User: Which surface of the bacterial acetyltransferase YpeA does this 86-residue minibinder cover?

Target sequence: MSKVSTTDGVQASEPAVIDEIRDADVEHVVALWETCGLARPWNDPHRDVDDARRNPTSTVLVAREQDAVVGTVLAGYEGHRGWLYYVAVAPDRQGTGLGRRLVAAAEDWLRGAGAHKVRLMVRTTNTGVLGFYASLGYADAECTVLGRDLSR

Starting binder: GLSSKEKYEILMKALEEMTFIQLRQFIKVFLKRNGLPPILRLGDYSDEEIAKIFEELAEKYLDEAFEAFRKGNPEVYEEVAKEVLQ

The two are predicted to dock like this:
Amino acid sequence: MSKVSTTDGVQASEPAVIDEIRDADVEHVVALWETCGLARPWNDPHRDVDDARRNPTSTVLVAREQDAVVGTVLAGYEGHRGWLYYVAVAPDRQGTGLGRRLVAAAEDWLRGAGAHKVRLMVRTTNTGVLGFYASLGYADAECTVLGRDLSR
Amino acid sequence: GLSSKEKYEILMKALEEMTFIQLRQFIKVFLKRNGLPPILRLGDYSDEEIAKIFEELAEKYLDEAFEAFRKGNPEVYEEVAKEVLQ
């Protein structure tokens, strides 16, 4: 009595579902960030997740295929600009349009939080990703980013 | 302006049209901006629980929820308001 799809005959996994991070995702999210080279030894990625969940105008969105985490984006609105961090796509899902879906979901989220503009930072050594963001309408903000460590 | 009945009908139609990402965001931002106890782990609530929380907020804080929806979801608002108010 079970039904089997007979359209075109292709076995396909269900498309990734993008939604808010769950407790069960956290270790998989951190592992993905390490795999993608986004985790830094001086940053605590668990704390970054906790802080984003605690701040009402920030979030971590997760792309899941069933229970497997295949992508993330951390979006935050500090009252002036939206910001994207931790845009990650599993290596075997790159080039599939998932990154575009994640950024679009984060932009929609930020728009709902009140942001009118969104920014992200790309390391000067990672010029390969600039074409991707340009295809999404991102352009050079004509700013130099300067930082200072306040953790003393 | 709109009547309480019209506002509520718009919000119930919005519940049908919004994604669950949008609904979770609405709840998170709404609770903060209205000084209400926060819900921090909204991703761990089921979609059914999220819909129920939205309904309860719409019932209990109608005017505030309507304004938060209208401002935070202008495209969805335009579509839903046309349908409800015609």

Reply: It covers a largely acidic stretch of the target from Ile18 to Asp23, a helix end and loop running from Ala52 to Ser58, and a second helix around Trp109, Gly112 and Ala113. The binder's helix 2 lies across these, while the following loop reaches target Arg22, Asp23, Arg53 and Arg54. All structures and binding effects here come from computation, not measurement.

User: Taking the best design so far as the template for each trial, what does valine in place of Lys28 do?

Reply: Predicted affinity is lower. Binder Lys28, on helix 2, hydrogen-bonds to the backbone of target Ala52, Arg53, Asn55 and Ser58 and rests against Pro56. Valine is short and has no side-chain donor, which probably explains why the variant cannot be placed reliably on the target. The starting design remains the template.

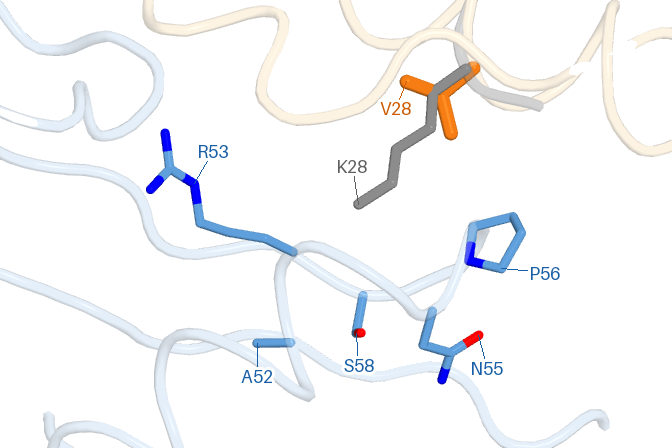
Valine (orange) in place of Lys28 (gray), overlaid on the template's pose, with target Ala52, Arg53, Asn55, Pro56 and Ser58 in blue. Throughout, dashed lines are the polar contacts of just the one model drawn; only those that persist from model to model count as bonds in the text.

User: And histidine in place of Asn73?

Reply: The modelled interface improves greatly, and this becomes the template. Asn73, in a binder loop, has no lasting target contact, whereas histidine grazes target Gly112. Hydrogen bonds also appear from binder Gln22 to target Asp108 and from binder Gln25 to the backbone of target Gly112. The benefit may therefore be indirect, through the way helix 2 sits.

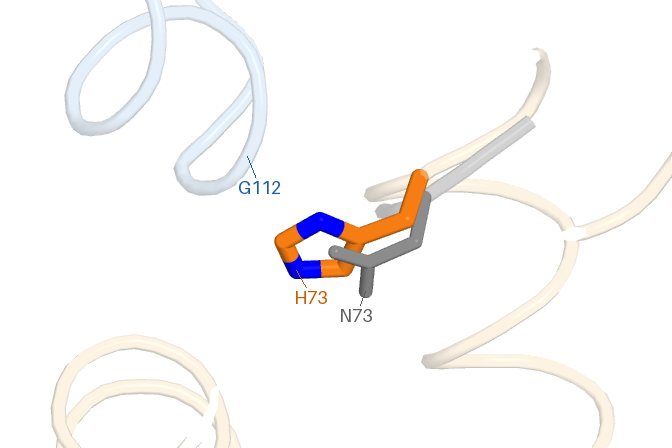
Histidine in place of Asn73, with target Gly112.

User: What about tyrosine in place of Phe20, leucine in place of Gln25 and serine in place of Lys28 together?

Reply: The combination is predicted to be severely damaging, so the template stays. In the template, binder Phe20 brushes target Asp19, binder Gln25 lies against target Trp109 and Gly112 and bonds to the latter's backbone, and binder Lys28 grips the backbone around target Pro56. The variant has no dependable bound arrangement. Leucine's side chain cannot hydrogen-bond and serine lacks lysine's reach, both plausible causes, but this trial cannot separate the mutations.

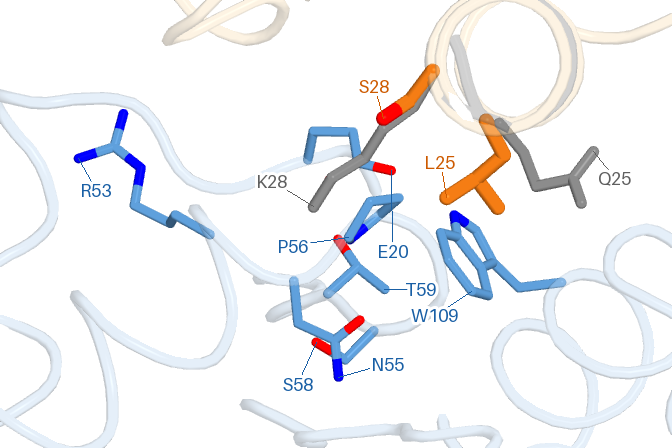
Serine in place of Lys28 and leucine in place of Gln25, overlaid on the template's pose, with target residues including Arg53, Pro56 and Trp109.

User: How does leucine in place of Ala51 fare?

Reply: Predicted affinity is essentially unchanged. Neither side chain at this position on binder helix 3 keeps contact with the target, and the template retains alanine.

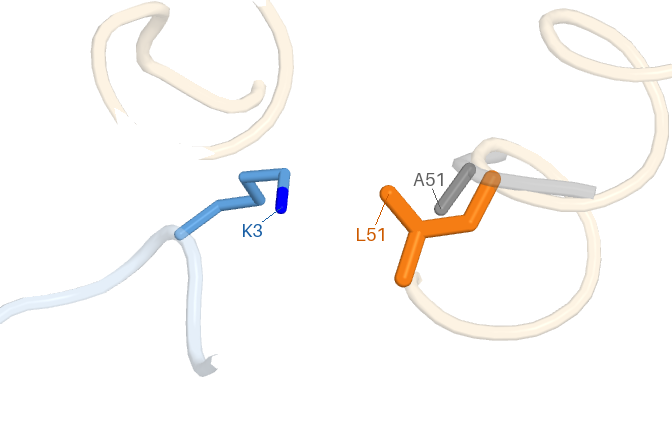
Leucine in place of Ala51, with target Lys3.

User: Phenylalanine in place of Met12?

Reply: It is predicted to be tolerated, without gain. This exchanges one hydrophobic residue for another on binder helix 1, and neither engages the target consistently. Met12 stays.

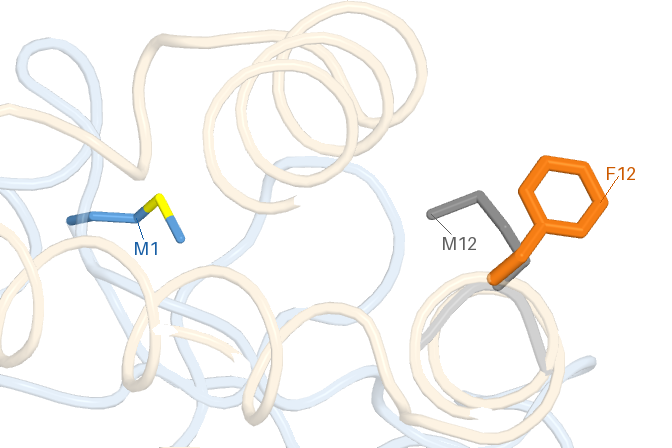
Phenylalanine in place of Met12, with target Met1.

User: What happens with tyrosine in place of Leu15, aspartate in place of Leu40 and glutamate in place of His73?

Reply: Together they are expected to hurt, and none is kept. Position 15, on binder helix 1, has no stable target contact either way. Binder Leu40 only skims target Arg53 and Arg54, while aspartate settles against Arg54. Glutamate gives up histidine's light touch on target Gly112.

Binder Ile21 also loses its contact with target Ile18, and the hydrogen bonds that arrived with His73 disappear. That fits a role for histidine in seating helix 2, although the other mutations may contribute.

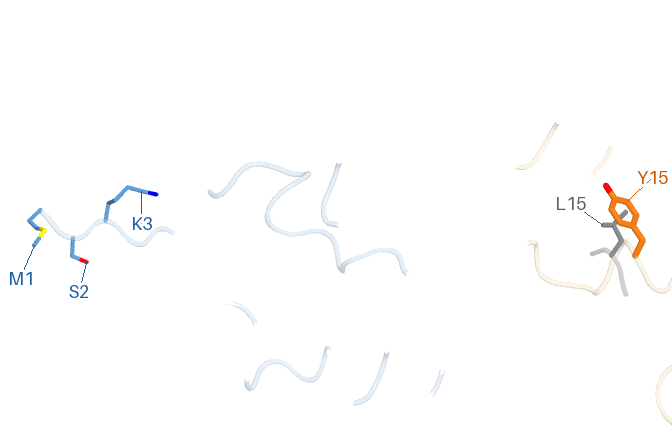
Tyrosine in place of Leu15, with target Met1, Ser2 and Lys3.

User: What about asparagine in place of Glu55?

Reply: The modelled interface is about as good as before. This position on binder helix 3 holds no persistent target contact with either residue, and the template is unchanged.

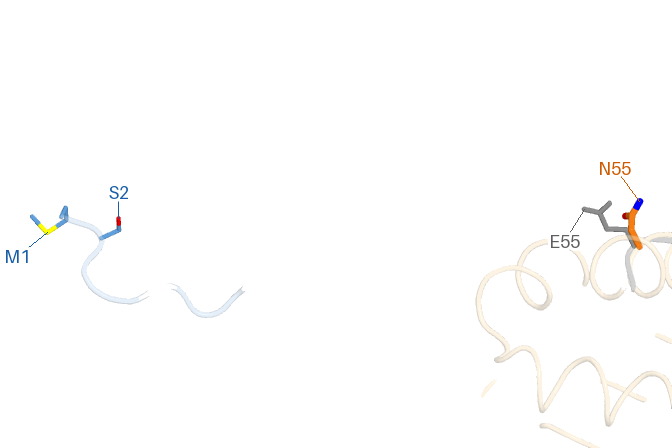
Asparagine in place of Glu55, with target Met1 and Ser2.

User: And glutamine in place of Glu55?

Reply: Predicted affinity again stays level. The longer amide finds no lasting partner on the target either, so the charge here seems to matter little for binding. The binder keeps Glu55.

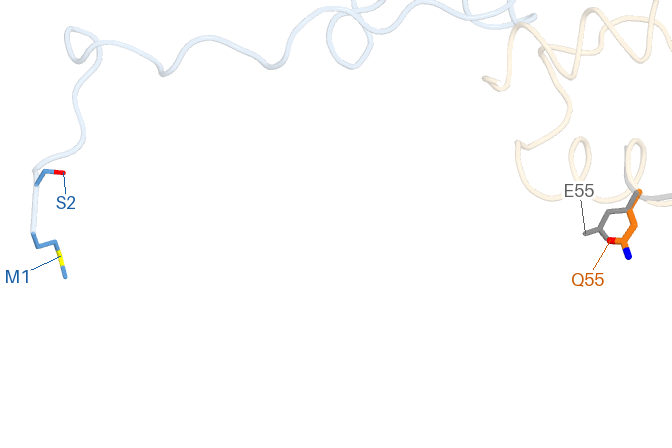
Glutamine in place of Glu55, with target Met1 and Ser2.

User: What does tyrosine in place of Lys32 do?

Reply: Predicted affinity is much higher, and the mutation joins His73 in the template. Lys32, on binder helix 2, leans on target Pro56, while tyrosine covers both Pro56 and Thr57. Aromatic rings often stack well on proline, and a broad, rigid face probably suits this loop better than a flexible, charged chain.

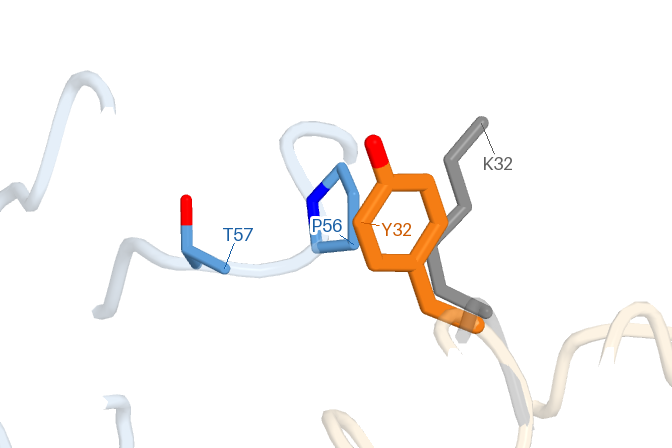
Tyrosine in place of Lys32, with target Pro56 and Thr57.

User: Next door, what about valine in place of Arg33?

Reply: The modelled interface deteriorates, so Arg33 stays. This binder arginine hydrogen-bonds to the backbone of target Ala113, whereas valine makes no sustained contact. A bond from binder Gln25 to the backbone of target Trp109 goes too. Reaching this end of the target helix appears to take a long hydrogen-bond donor.

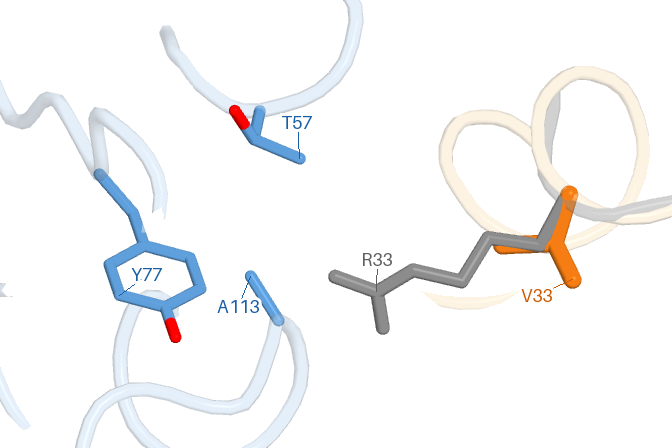
Valine in place of Arg33, with target Thr57, Tyr77 and Ala113.

User: How about arginine in place of Lys28?

Reply: It is expected to hurt, and the template keeps lysine. Arginine forms a salt bridge with target Glu20 and lies against Pro56 and Trp109. It retains the backbone bond to target Arg53 but loses those to Ala52, Asn55 and Ser58. Positive charge alone seems insufficient: lysine's compact ammonium group probably fits among the backbone carbonyls in a way that the wide, flat guanidinium cannot.

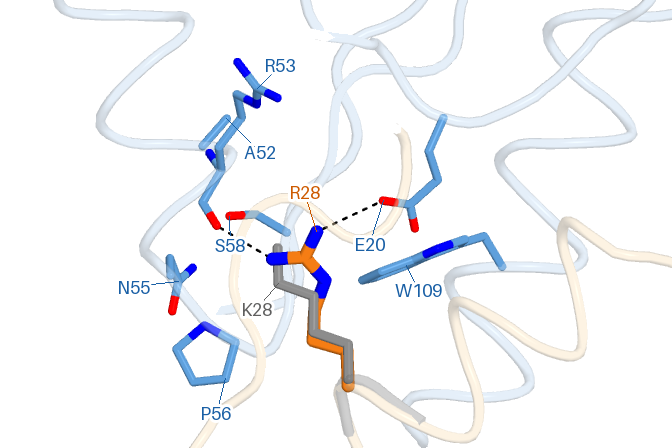
Arginine in place of Lys28, with target residues including Glu20, Arg53, Pro56 and Trp109.

User: What comes of asparagine in place of Gln25, phenylalanine in place of Lys28 and serine in place of Val29?

Reply: Predicted affinity is far lower, and the set is dropped. In the template, binder Gln25 nestles against target Trp109 and Gly112 and bonds to their backbone, binder Lys28 makes its backbone network, and binder Val29 sits on target Ala113. No trustworthy placement emerges for the variant. A shorter amide, a ring with no donor and a lost hydrophobic contact could each contribute, but their shares are unknown.

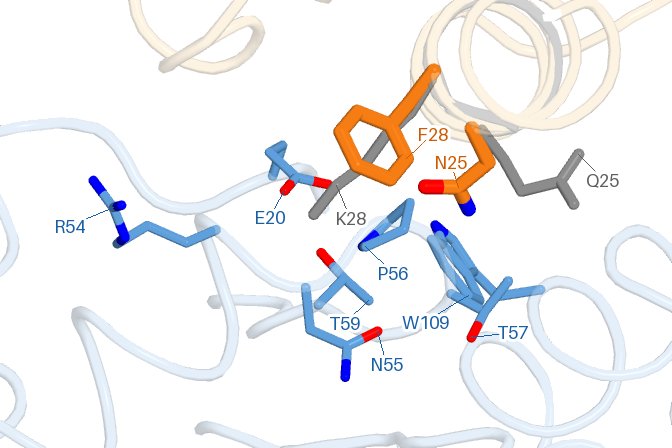
Phenylalanine in place of Lys28 and asparagine in place of Gln25, overlaid on the template's pose, with target residues including Asn55, Pro56 and Trp109.

User: Proline in place of Arg24?

Reply: This mutation is predicted to be highly damaging and is not kept. Binder Arg24 forms a salt bridge with target Asp19 and lies along Glu20. With proline, it is unclear where the binder sits at all. Proline removes the charge and may also distort helix 2, and the trial does not distinguish these effects.

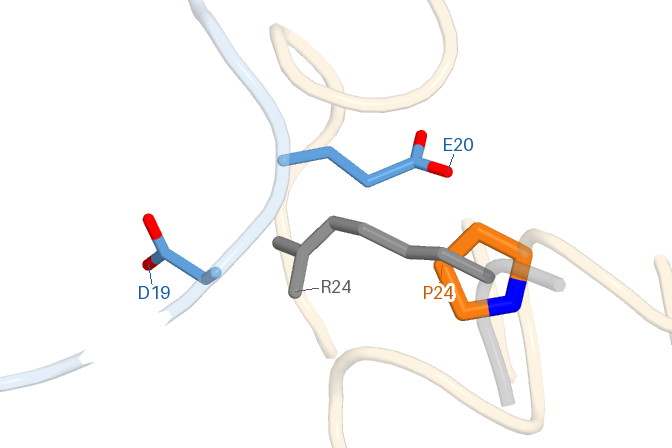
Proline in place of Arg24, with target Asp19 and Glu20.

User: What does tyrosine in place of Phe20 do on its own?

Reply: It is predicted to be tolerated but brings no advantage, so the template stands. Either ring makes only glancing contact with target Asp19. This suggests that the earlier combination containing it suffered mainly from the mutations at binder positions 25 and 28.

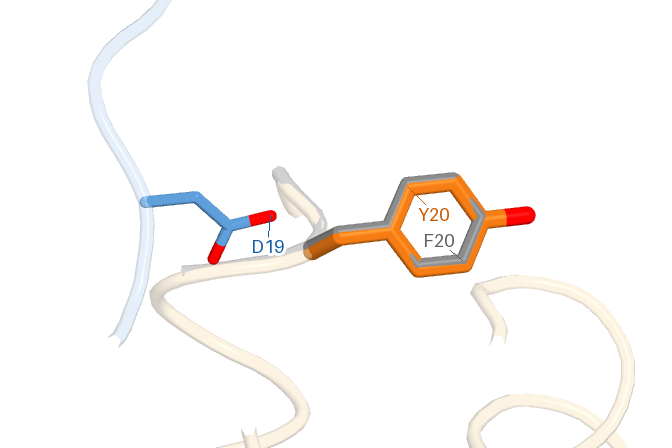
Tyrosine in place of Phe20, with target Asp19.

User: And serine in place of Phe20, with methionine in place of Leu40 and proline in place of Asp47?

Reply: These are expected to help, and all three enter the template. Serine hydrogen-bonds to target Asp19, which phenylalanine hardly reaches. Methionine rests against target Arg54, whereas leucine has no regular contact in the preceding template. Proline, on binder helix 3, makes no lasting contact but removes a negative charge near target Asp19. Meanwhile, binder Arg41 loses its packing against target Arg53.

A new hydrogen bond, added packing and reduced repulsion are all reasonable explanations, but no single mutation can be given the credit.

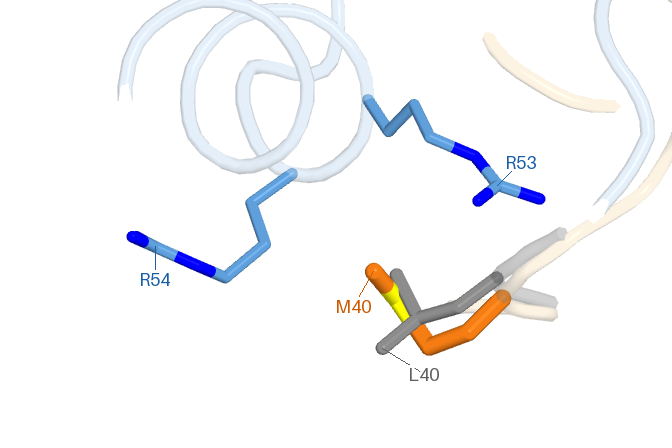
Methionine in place of Leu40, with target Arg53 and Arg54.

User: On this template, what does arginine in place of Lys28 do?

Reply: Once more, predicted affinity is lower, and lysine stays. Arginine pairs with target Glu20, touches Pro56 and bonds to the backbone of Arg53, but again gives up the rest of lysine's network. The salt bridge apparently does not repay that loss.

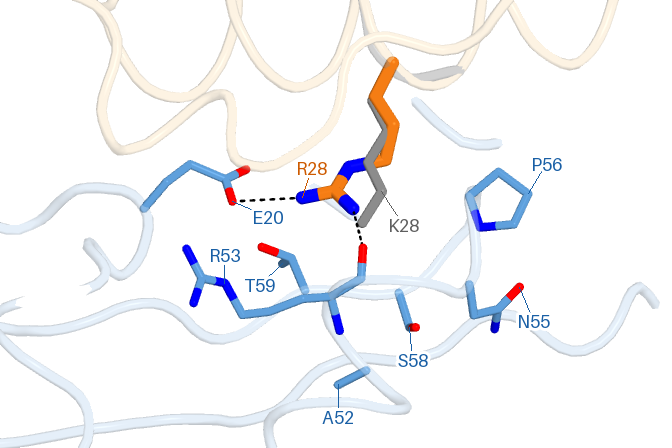
Arginine in place of Lys28, with target residues including Glu20, Ala52, Arg53, Asn55 and Ser58.

User: Which design comes out best overall?

Reply: The one carrying Ser20, Tyr32, Met40, Pro47 and His73. Its predicted affinity is much higher than that of the starting design, and its interface is modelled with confidence.

Its sequence: GLSSKEKYEILMKALEEMTSIQLRQFIKVFLYRNGLPPIMRLGDYSPEEIAKIFEELAEKYLDEAFEAFRKGHPEVYEEVAKEVLQ

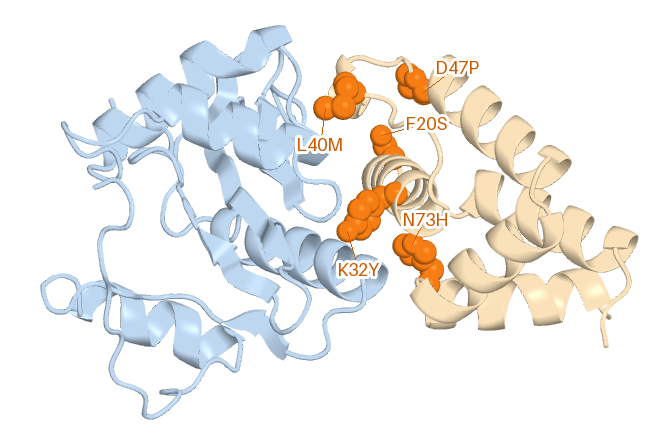
The whole final complex, with the target in pale blue, the binder in pale orange and the side chains that differ from the start as orange spheres.

User: So what does this target want from a binder?

Reply: The predictions favor a helix that offers hydrogen bonds to the target's exposed backbone. That means lysine at binder position 28 for the turn from target Ala52 to Ser58, glutamine at 25 for target Trp109 and Gly112, and arginine at 33 for target Ala113. They also favor tyrosine at 32 over target Pro56 and Thr57, and histidine at 73 near target Gly112.

Around target Asp19, the preferred binder has arginine at 24, a small hydroxyl at 20 and no acid at 47, although the last two are supported only as a set with methionine at 40. Binder Ile21 and Val29 add hydrophobic packing, and Gln22, Arg41 and Asp44 add polar contacts, but none of these, nor Gln25, is varied alone.

The predictions argue against replacing binder Lys28, even with arginine, against trading Arg33 for a short hydrophobic residue, and against proline at 24. The mutations tried at binder positions 12, 51 and 55, which lack stable target contacts, are expected to make little difference.